Biochemist: How does a nanobody grip a patch that mixes greasy side chains, histidines, an arginine and bare backbone? The target is a Rieske (2Fe-2S) protein from Planctomycetia.

Target sequence: MSDQATNWHKLTEVANVSPDSGQEFTVGGRIVALFNVAGQFHAIDGICAHQGGPLAKGKLTDGVVTCPWHGWQFQVADGHHCLNPRICQTTFEVKVEAGVVFVRV

Starting nanobody: EVQLVESGGGLVQAGGSLRLFCAASGFTVSDAFVAWLRQAPGKRREWVALIDSDGTIEYADSVKDRFTISRDNAKNTVSLQMNSLKPEDTAIYFCARYTDDEVDLWGQGTQVTVSS

Structural biologist: Numbering runs sequentially along each chain, with no antibody scheme. Every structure here is modeled, and every verdict on binding is a prediction from that model, not a measurement. At the start, the nanobody's CDR2 faces target Pro85 and Arg86, CDR3 reaches target His50, Trp72, Leu83, Asn84 and Ile87, and the framework touches target Val64, Leu83 and Pro85.

Biochemist: The first candidate is F33N/E102Y. Binder Phe33, in CDR1, rests on target Arg86, while Glu102, in CDR3, hydrogen-bonds to target His50 and lies against Trp72.

Structural biologist: It underperforms badly in silico. No reliable binding orientation emerges, so I can't describe new contacts or blame either mutation alone.

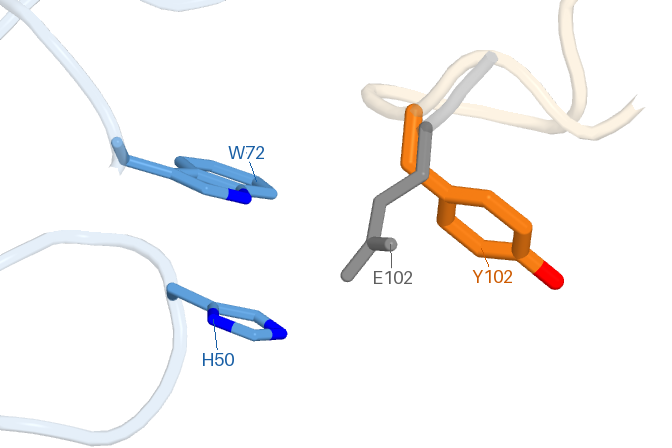
E102Y overlaid on the parent's pose near target His50 and Trp72, with the old side chain gray, the new one orange and target residues blue. Only one of the repeated predictions is pictured each time, with dashes for its possible hydrogen bonds; only those that persist from model to model count as bonds in the text.

Biochemist: What about D52W/V103P? In CDR2, Asp52 forms a salt bridge with target Arg86; in CDR3, Val103 has no stable contact.

Structural biologist: This is predicted to bind better and becomes the parent sequence. Trp52 spreads over target Asn84, Pro85 and Arg86, and Pro103 meets Leu83. Framework Arg44 gains a hydrogen bond to the target's Thr61 backbone, though binder Phe33 leaves Arg86. The added nonpolar coverage probably outweighs the lost salt bridge.

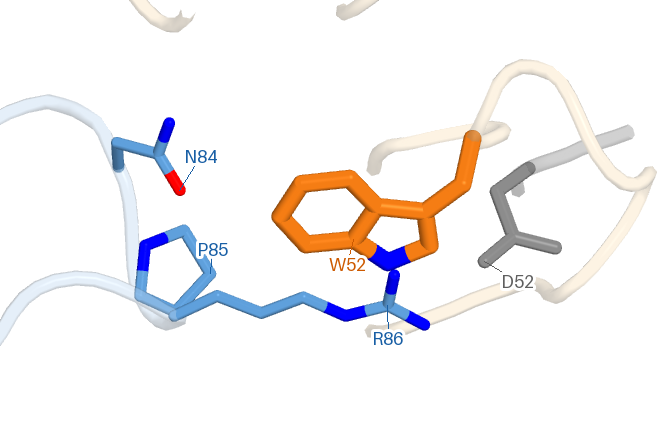
D52W with target Asn84, Pro85 and Arg86.

Biochemist: Then E58V/D101E? Glu58, in CDR2, sits against target Pro85. Asp101, in CDR3, touches target Ile87 and hydrogen-bonds through its backbone to Asn84.

Structural biologist: By the model, it is less likely to bind. Glu101 keeps those contacts and adds target Trp72 and another hydrogen bond to Asn84. But Val58 only grazes target Pro85, and binder Trp52 slips off it. Uncovering that proline may cost more than CDR3 gains.

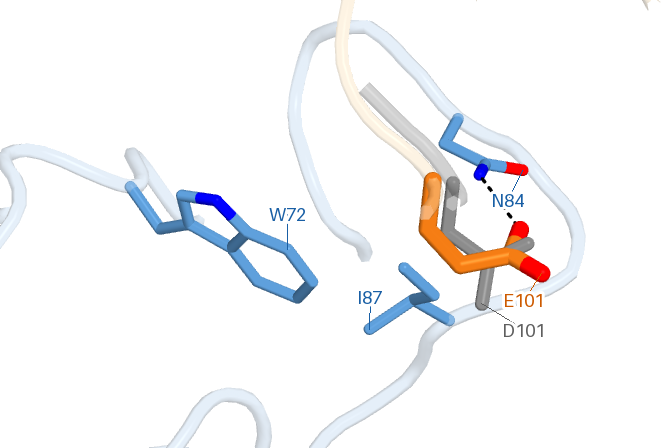
D101E with target Trp72, Asn84 and Ile87.

Biochemist: W52H/E58M changes the tryptophan covering target Asn84, Pro85 and Arg86, plus the glutamate on Pro85.

Structural biologist: That underperforms in silico. Met58 still touches target Pro85, but His52 reaches only Arg86. Binder Phe33 settles against target Asn84 and Arg86, apparently without making up for the smaller ring.

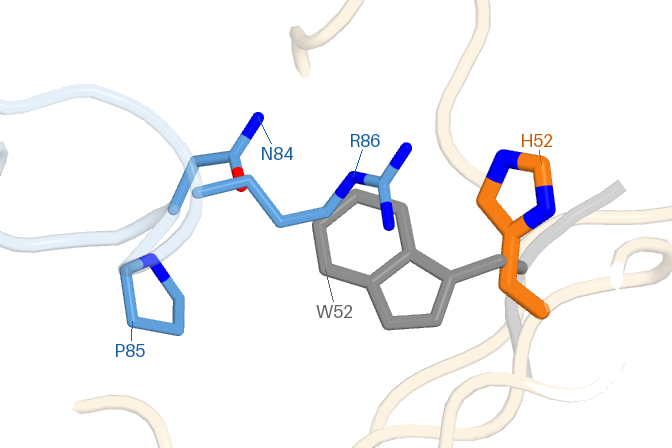
W52H with target Asn84, Pro85 and Arg86.

Biochemist: And F33D/T56E? In the parent sequence, Phe33 just brushes target Asn84, and Thr56, in CDR2, hardly reaches Arg86.

Structural biologist: The pair is predicted to be advantageous, and both mutations carry forward. Glu56 forms a salt bridge with target Arg86, as does the binder's unchanged Asp54. Asp33 has no lasting contact. Acids flanking the arginine plausibly supply charge pairing while Trp52 keeps its packing role, though Asp33's share is unknown.

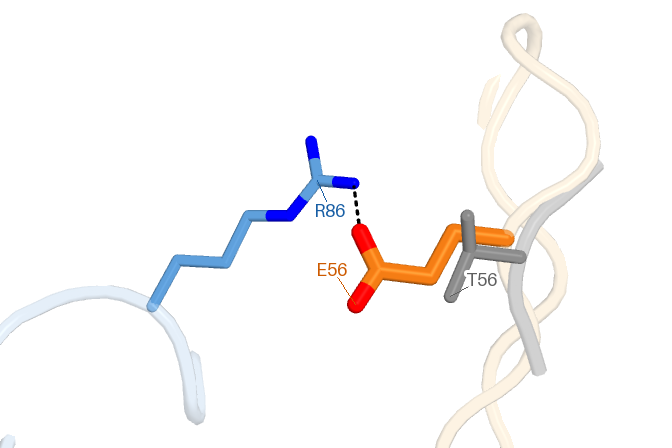
T56E with target Arg86.

Biochemist: Next is L50I/Y98F. Leu50, in CDR2, touches target Pro85. Tyr98, in CDR3, lies on target Leu83 and Asn84 and hydrogen-bonds to the Leu83 backbone.

Structural biologist: It is predicted to bind worse. Ile50 and Phe98 preserve the packing, but phenylalanine has no hydroxyl, and the hydrogen bond disappears. That is the likeliest cause, although the change at 50 could contribute.

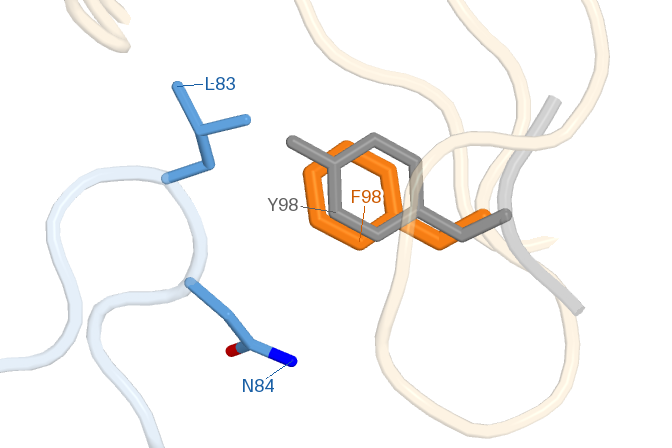
Y98F with target Leu83 and Asn84.

Biochemist: How does D101L/P103L fare? Asp101 now touches target Trp72 and Ile87, with its backbone bonded to Asn84, and Pro103 rests on Leu83.

Structural biologist: The prediction is strongly damaging. Both leucines keep the old contacts, and binder Glu58 even pairs with target Arg86, but binder Tyr98 loses its packing on Leu83. Perhaps the loop sits differently without proline; the contacts hardly explain so large a drop.

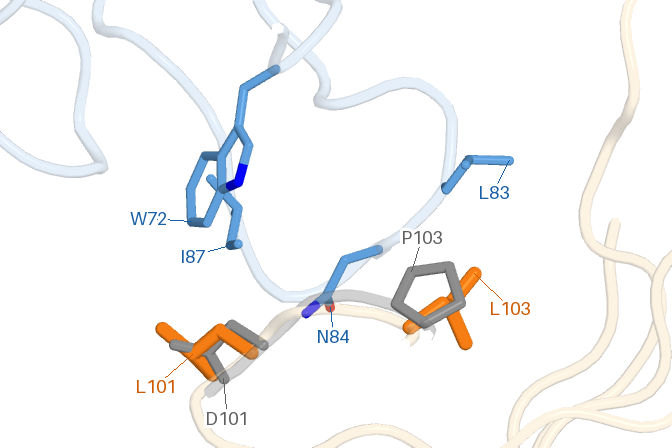
D101L/P103L with target Trp72, Leu83, Asn84 and Ile87.

Biochemist: D100I/D101N removes neighboring CDR3 acids. Asp100 skims target Trp72, and Asp101 contacts Trp72, Asn84 and Ile87.

Structural biologist: This candidate is less likely to bind, by the model. Ile100 finds no steady partner. Asn101 retains the backbone bond to target Asn84 and touches Ile87, but loses Trp72. Leaving a greasy side chain unpartnered may be part of the cost.

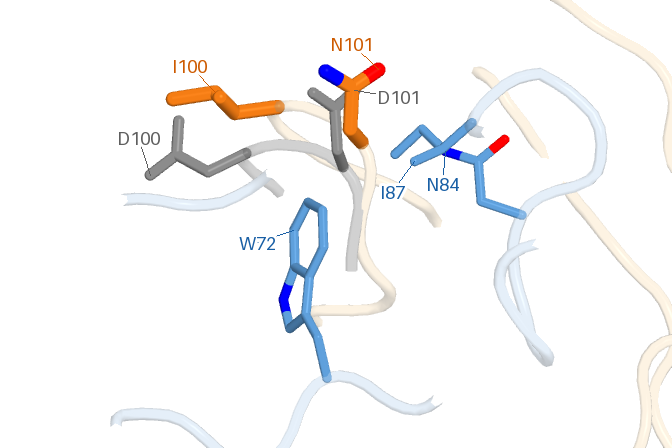
D100I/D101N with target Trp72, Asn84 and Ile87.

Biochemist: What of D101H/E102Y? That replaces the same Asp101, along with Glu102, which currently hydrogen-bonds to target Trp72.

Structural biologist: It underperforms by a wide margin in silico. His101 keeps target Asn84 and Ile87 but not Trp72. Tyr102 lies against target Trp72, His81 and Leu83 without the hydrogen bond. Ring packing may be a poor substitute for the carboxylate, though His101 confounds the comparison.

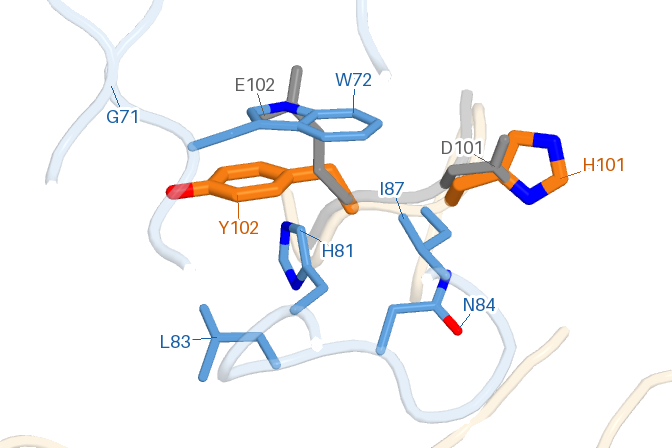
D101H/E102Y with target Gly71, Trp72, His81, Leu83, Asn84 and Ile87.

Biochemist: Consider W52D/Y98I. Trp52 covers target Asn84 through Arg86, and Tyr98 packs on Leu83 and Asn84 while bonding to the Leu83 backbone.

Structural biologist: It is predicted to bind far worse, and the model can't place it with confidence. Removing both rings presumably strips too much from that target loop.

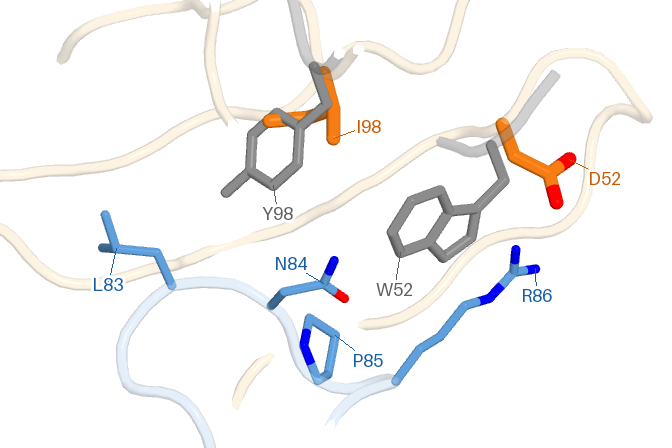
W52D/Y98I overlaid on the parent's pose, with target Leu83, Asn84, Pro85 and Arg86.

Biochemist: W52D/P103V restores the starting residues in place of Trp52, on target Asn84 through Arg86, and Pro103, on Leu83.

Structural biologist: The reversal is predicted to be very damaging. Asp52 regains its salt bridge with target Arg86, but binder Asp54 and Glu56 lose theirs, and Val103 makes no stable contact. The acids may compete for one arginine, while the tryptophan's packing is gone.

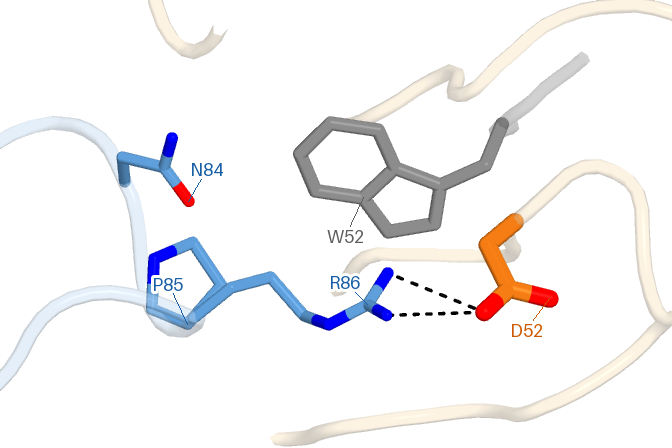
W52D with target Asn84, Pro85 and Arg86.

Biochemist: And Y98I/D100E? Tyr98 holds target Leu83 and Asn84, whereas Asp100 only grazes Trp72.

Structural biologist: By the model, binding is much less likely, with no trustworthy pose. I suspect the loss of tyrosine's ring and hydroxyl, given how little Asp100 touches, but the mutations aren't separated.

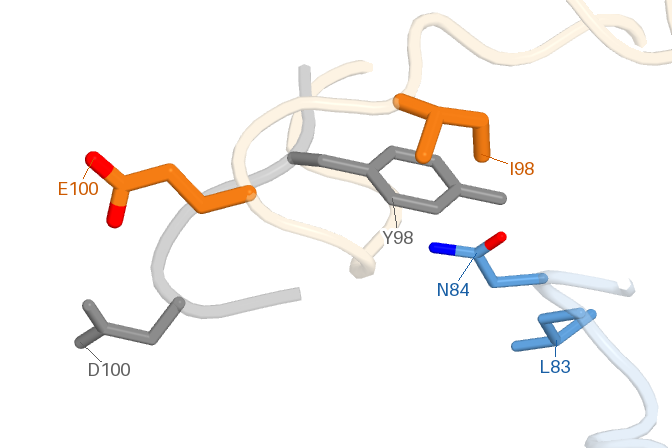
Y98I/D100E with target Leu83 and Asn84.

Biochemist: Now W52D/D101L. Trp52 lies across target Asn84 through Arg86, and Asp101 contacts Trp72, Asn84 and Ile87.

Structural biologist: This underperforms heavily in silico and yields no dependable pose. Each mutation has appeared in another poorly predicted pair, so either could be responsible.

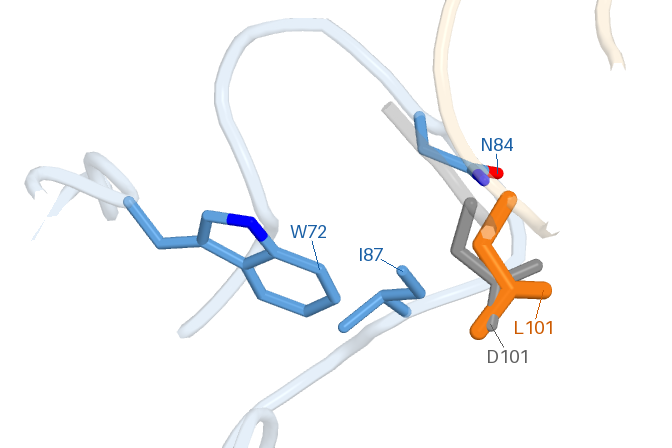
D101L with target Trp72, Asn84 and Ile87.

Biochemist: What happens with E102W/P103W? Glu102 hydrogen-bonds to target Trp72, and Pro103 touches Leu83.

Structural biologist: Predicted binding is far worse, and the complex has no convincing arrangement. Adjacent tryptophans might crowd the site, but there are no reliable contacts to confirm that.

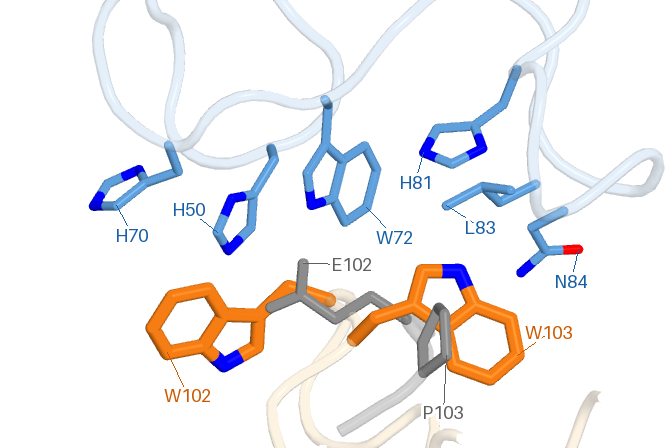
E102W/P103W with target His50, His70, Trp72, His81, Leu83 and Asn84.

Biochemist: Then T99Y/D101G. Thr99, in CDR3, has no steady contact. Asp101 packs against target Trp72 and Ile87, its backbone bonded to Asn84.

Structural biologist: It outperforms the parent sequence in silico and replaces it. Gly101 keeps only the backbone bond, and Tyr99 has no stable target contact. Their neighbors gain: binder Asp100 hydrogen-bonds to target His50, and Glu102 packs on target Trp72 and hydrogen-bonds to His81. Glycine may let the loop settle so these acids reach the histidines, though Tyr99 could also shape it.

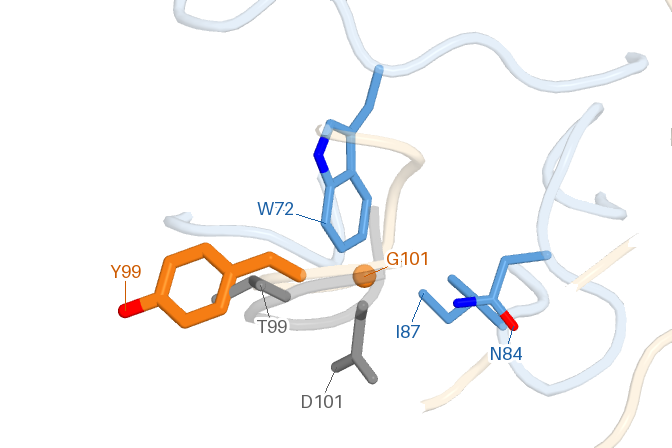
T99Y/D101G with target Trp72, Asn84 and Ile87.

Biochemist: What about L50T/D100E? Leu50 sits on target Pro85, and Asp100 now bonds to target His50.

Structural biologist: It is predicted to bind worse. Thr50 scarcely reaches target Pro85, Glu100 loses His50 and merely brushes Trp72, and binder Tyr98 stops packing on Leu83. Threonine seems too small, and glutamate may be too long for that hydrogen bond.

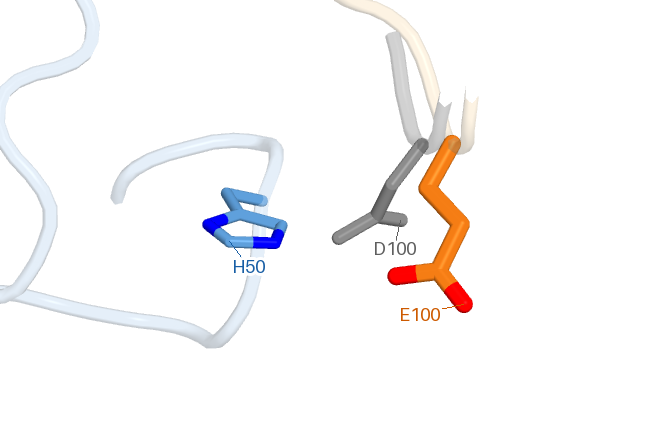
D100E with target His50.

Biochemist: E102K/P103G changes the glutamate that lies on target Trp72 and bonds to His81, and the proline on Leu83.

Structural biologist: That is predicted to be severely damaging, with no credible pose. Lysine cannot accept a hydrogen bond as glutamate does, and glycine probably loosens the loop while giving up its packing.

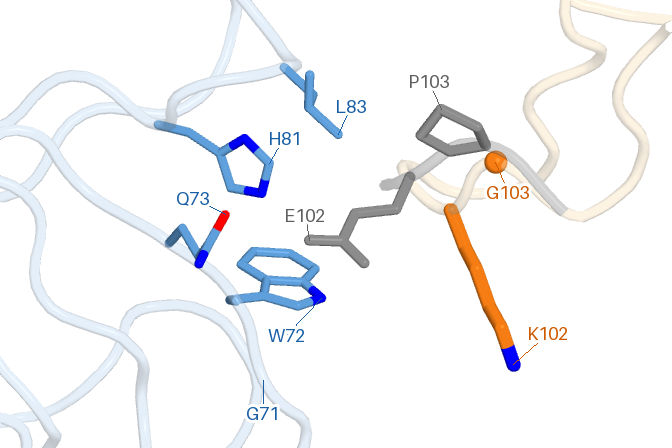
E102K/P103G overlaid on the parent's pose, with target Gly71, Trp72, Gln73, His81 and Leu83.

Biochemist: And E56Y/G101F? Glu56 pairs with target Arg86, and Gly101 makes the backbone bond to Asn84.

Structural biologist: The model makes it far less likely to bind. Tyr56 barely meets target Arg86, although binder Glu58 picks up a salt bridge there. Phe101 keeps the backbone bond and adds target Trp72 and Ile87, but binder Asp100 and Glu102 lose their histidine partners. Bulk at 101 may displace them, compounding the lost charge at 56.

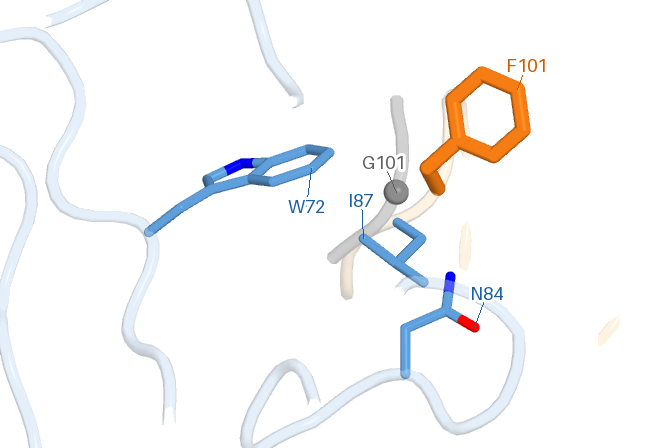
G101F with target Trp72, Asn84 and Ile87.

Biochemist: How about E58D/E102K? Glu58 rests on target Pro85, and Glu102 engages Trp72 and His81.

Structural biologist: It underperforms sharply in silico, and its placement is uncertain. Charge reversal at 102 is the natural suspect, as in the earlier lysine candidate, but shortening residue 58 may matter too.

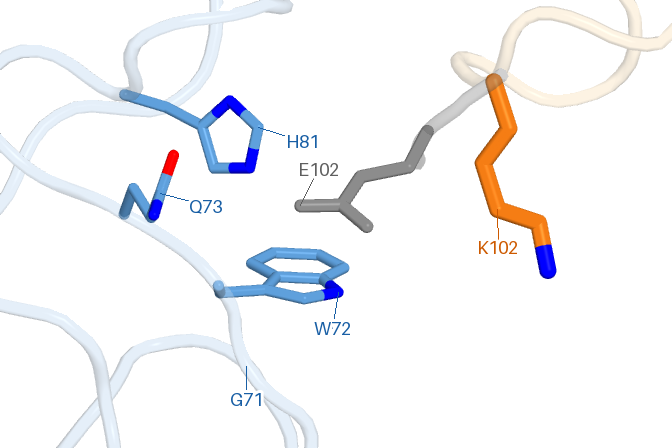
E102K with target Gly71, Trp72, Gln73 and His81.

Biochemist: Which sequence comes out best overall?

Structural biologist: The one carrying F33D/D52W/T56E/T99Y/D101G/V103P. It is predicted to bind far better than the start, with moderate confidence in the modeled interface.

Final nanobody: EVQLVESGGGLVQAGGSLRLFCAASGFTVSDADVAWLRQAPGKRREWVALIWSDGEIEYADSVKDRFTISRDNAKNTVSLQMNSLKPEDTAIYFCARYYDGEPDLWGQGTQVTVSS

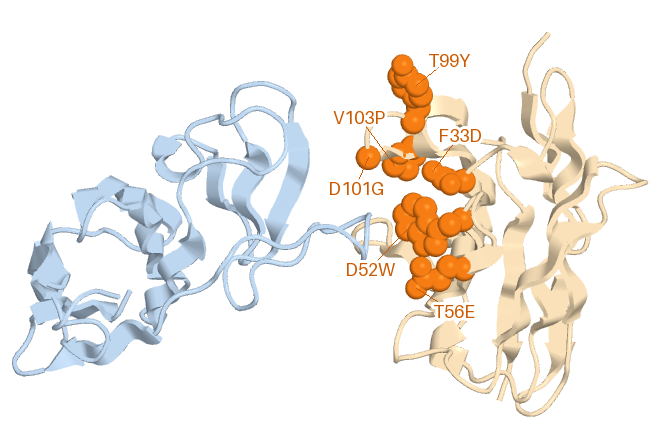
The final complex, with the target pale blue, the binder pale orange and side chains that differ from the start as orange spheres.

Biochemist: So what does this target want from a binder?

Structural biologist: The predictions favor close cover of the target's Leu83 to Arg86 loop, with acids on either side. On the binder, that means a broad aromatic at 52 over target Pro85 and Arg86, with Trp47, Leu50 and Glu58 also against Pro85, and acids at 54 and 56 pairing with Arg86. For target Leu83, they favor Tyr98, offering both ring and hydroxyl, and Pro103. Glycine at 101 keeps the backbone bond to target Asn84, while Asp100 and Glu102 reach target His50 and His81. Framework Arg44 holds the edge at target Thr61 and Val64.

They disfavor smaller residues at 50, 52 or 58, losing the tyrosine at 98, bulk at 101, aromatics or lysine at 102, and replacing Pro103. Since the mutations all come in pairs, these single-position preferences remain inferences.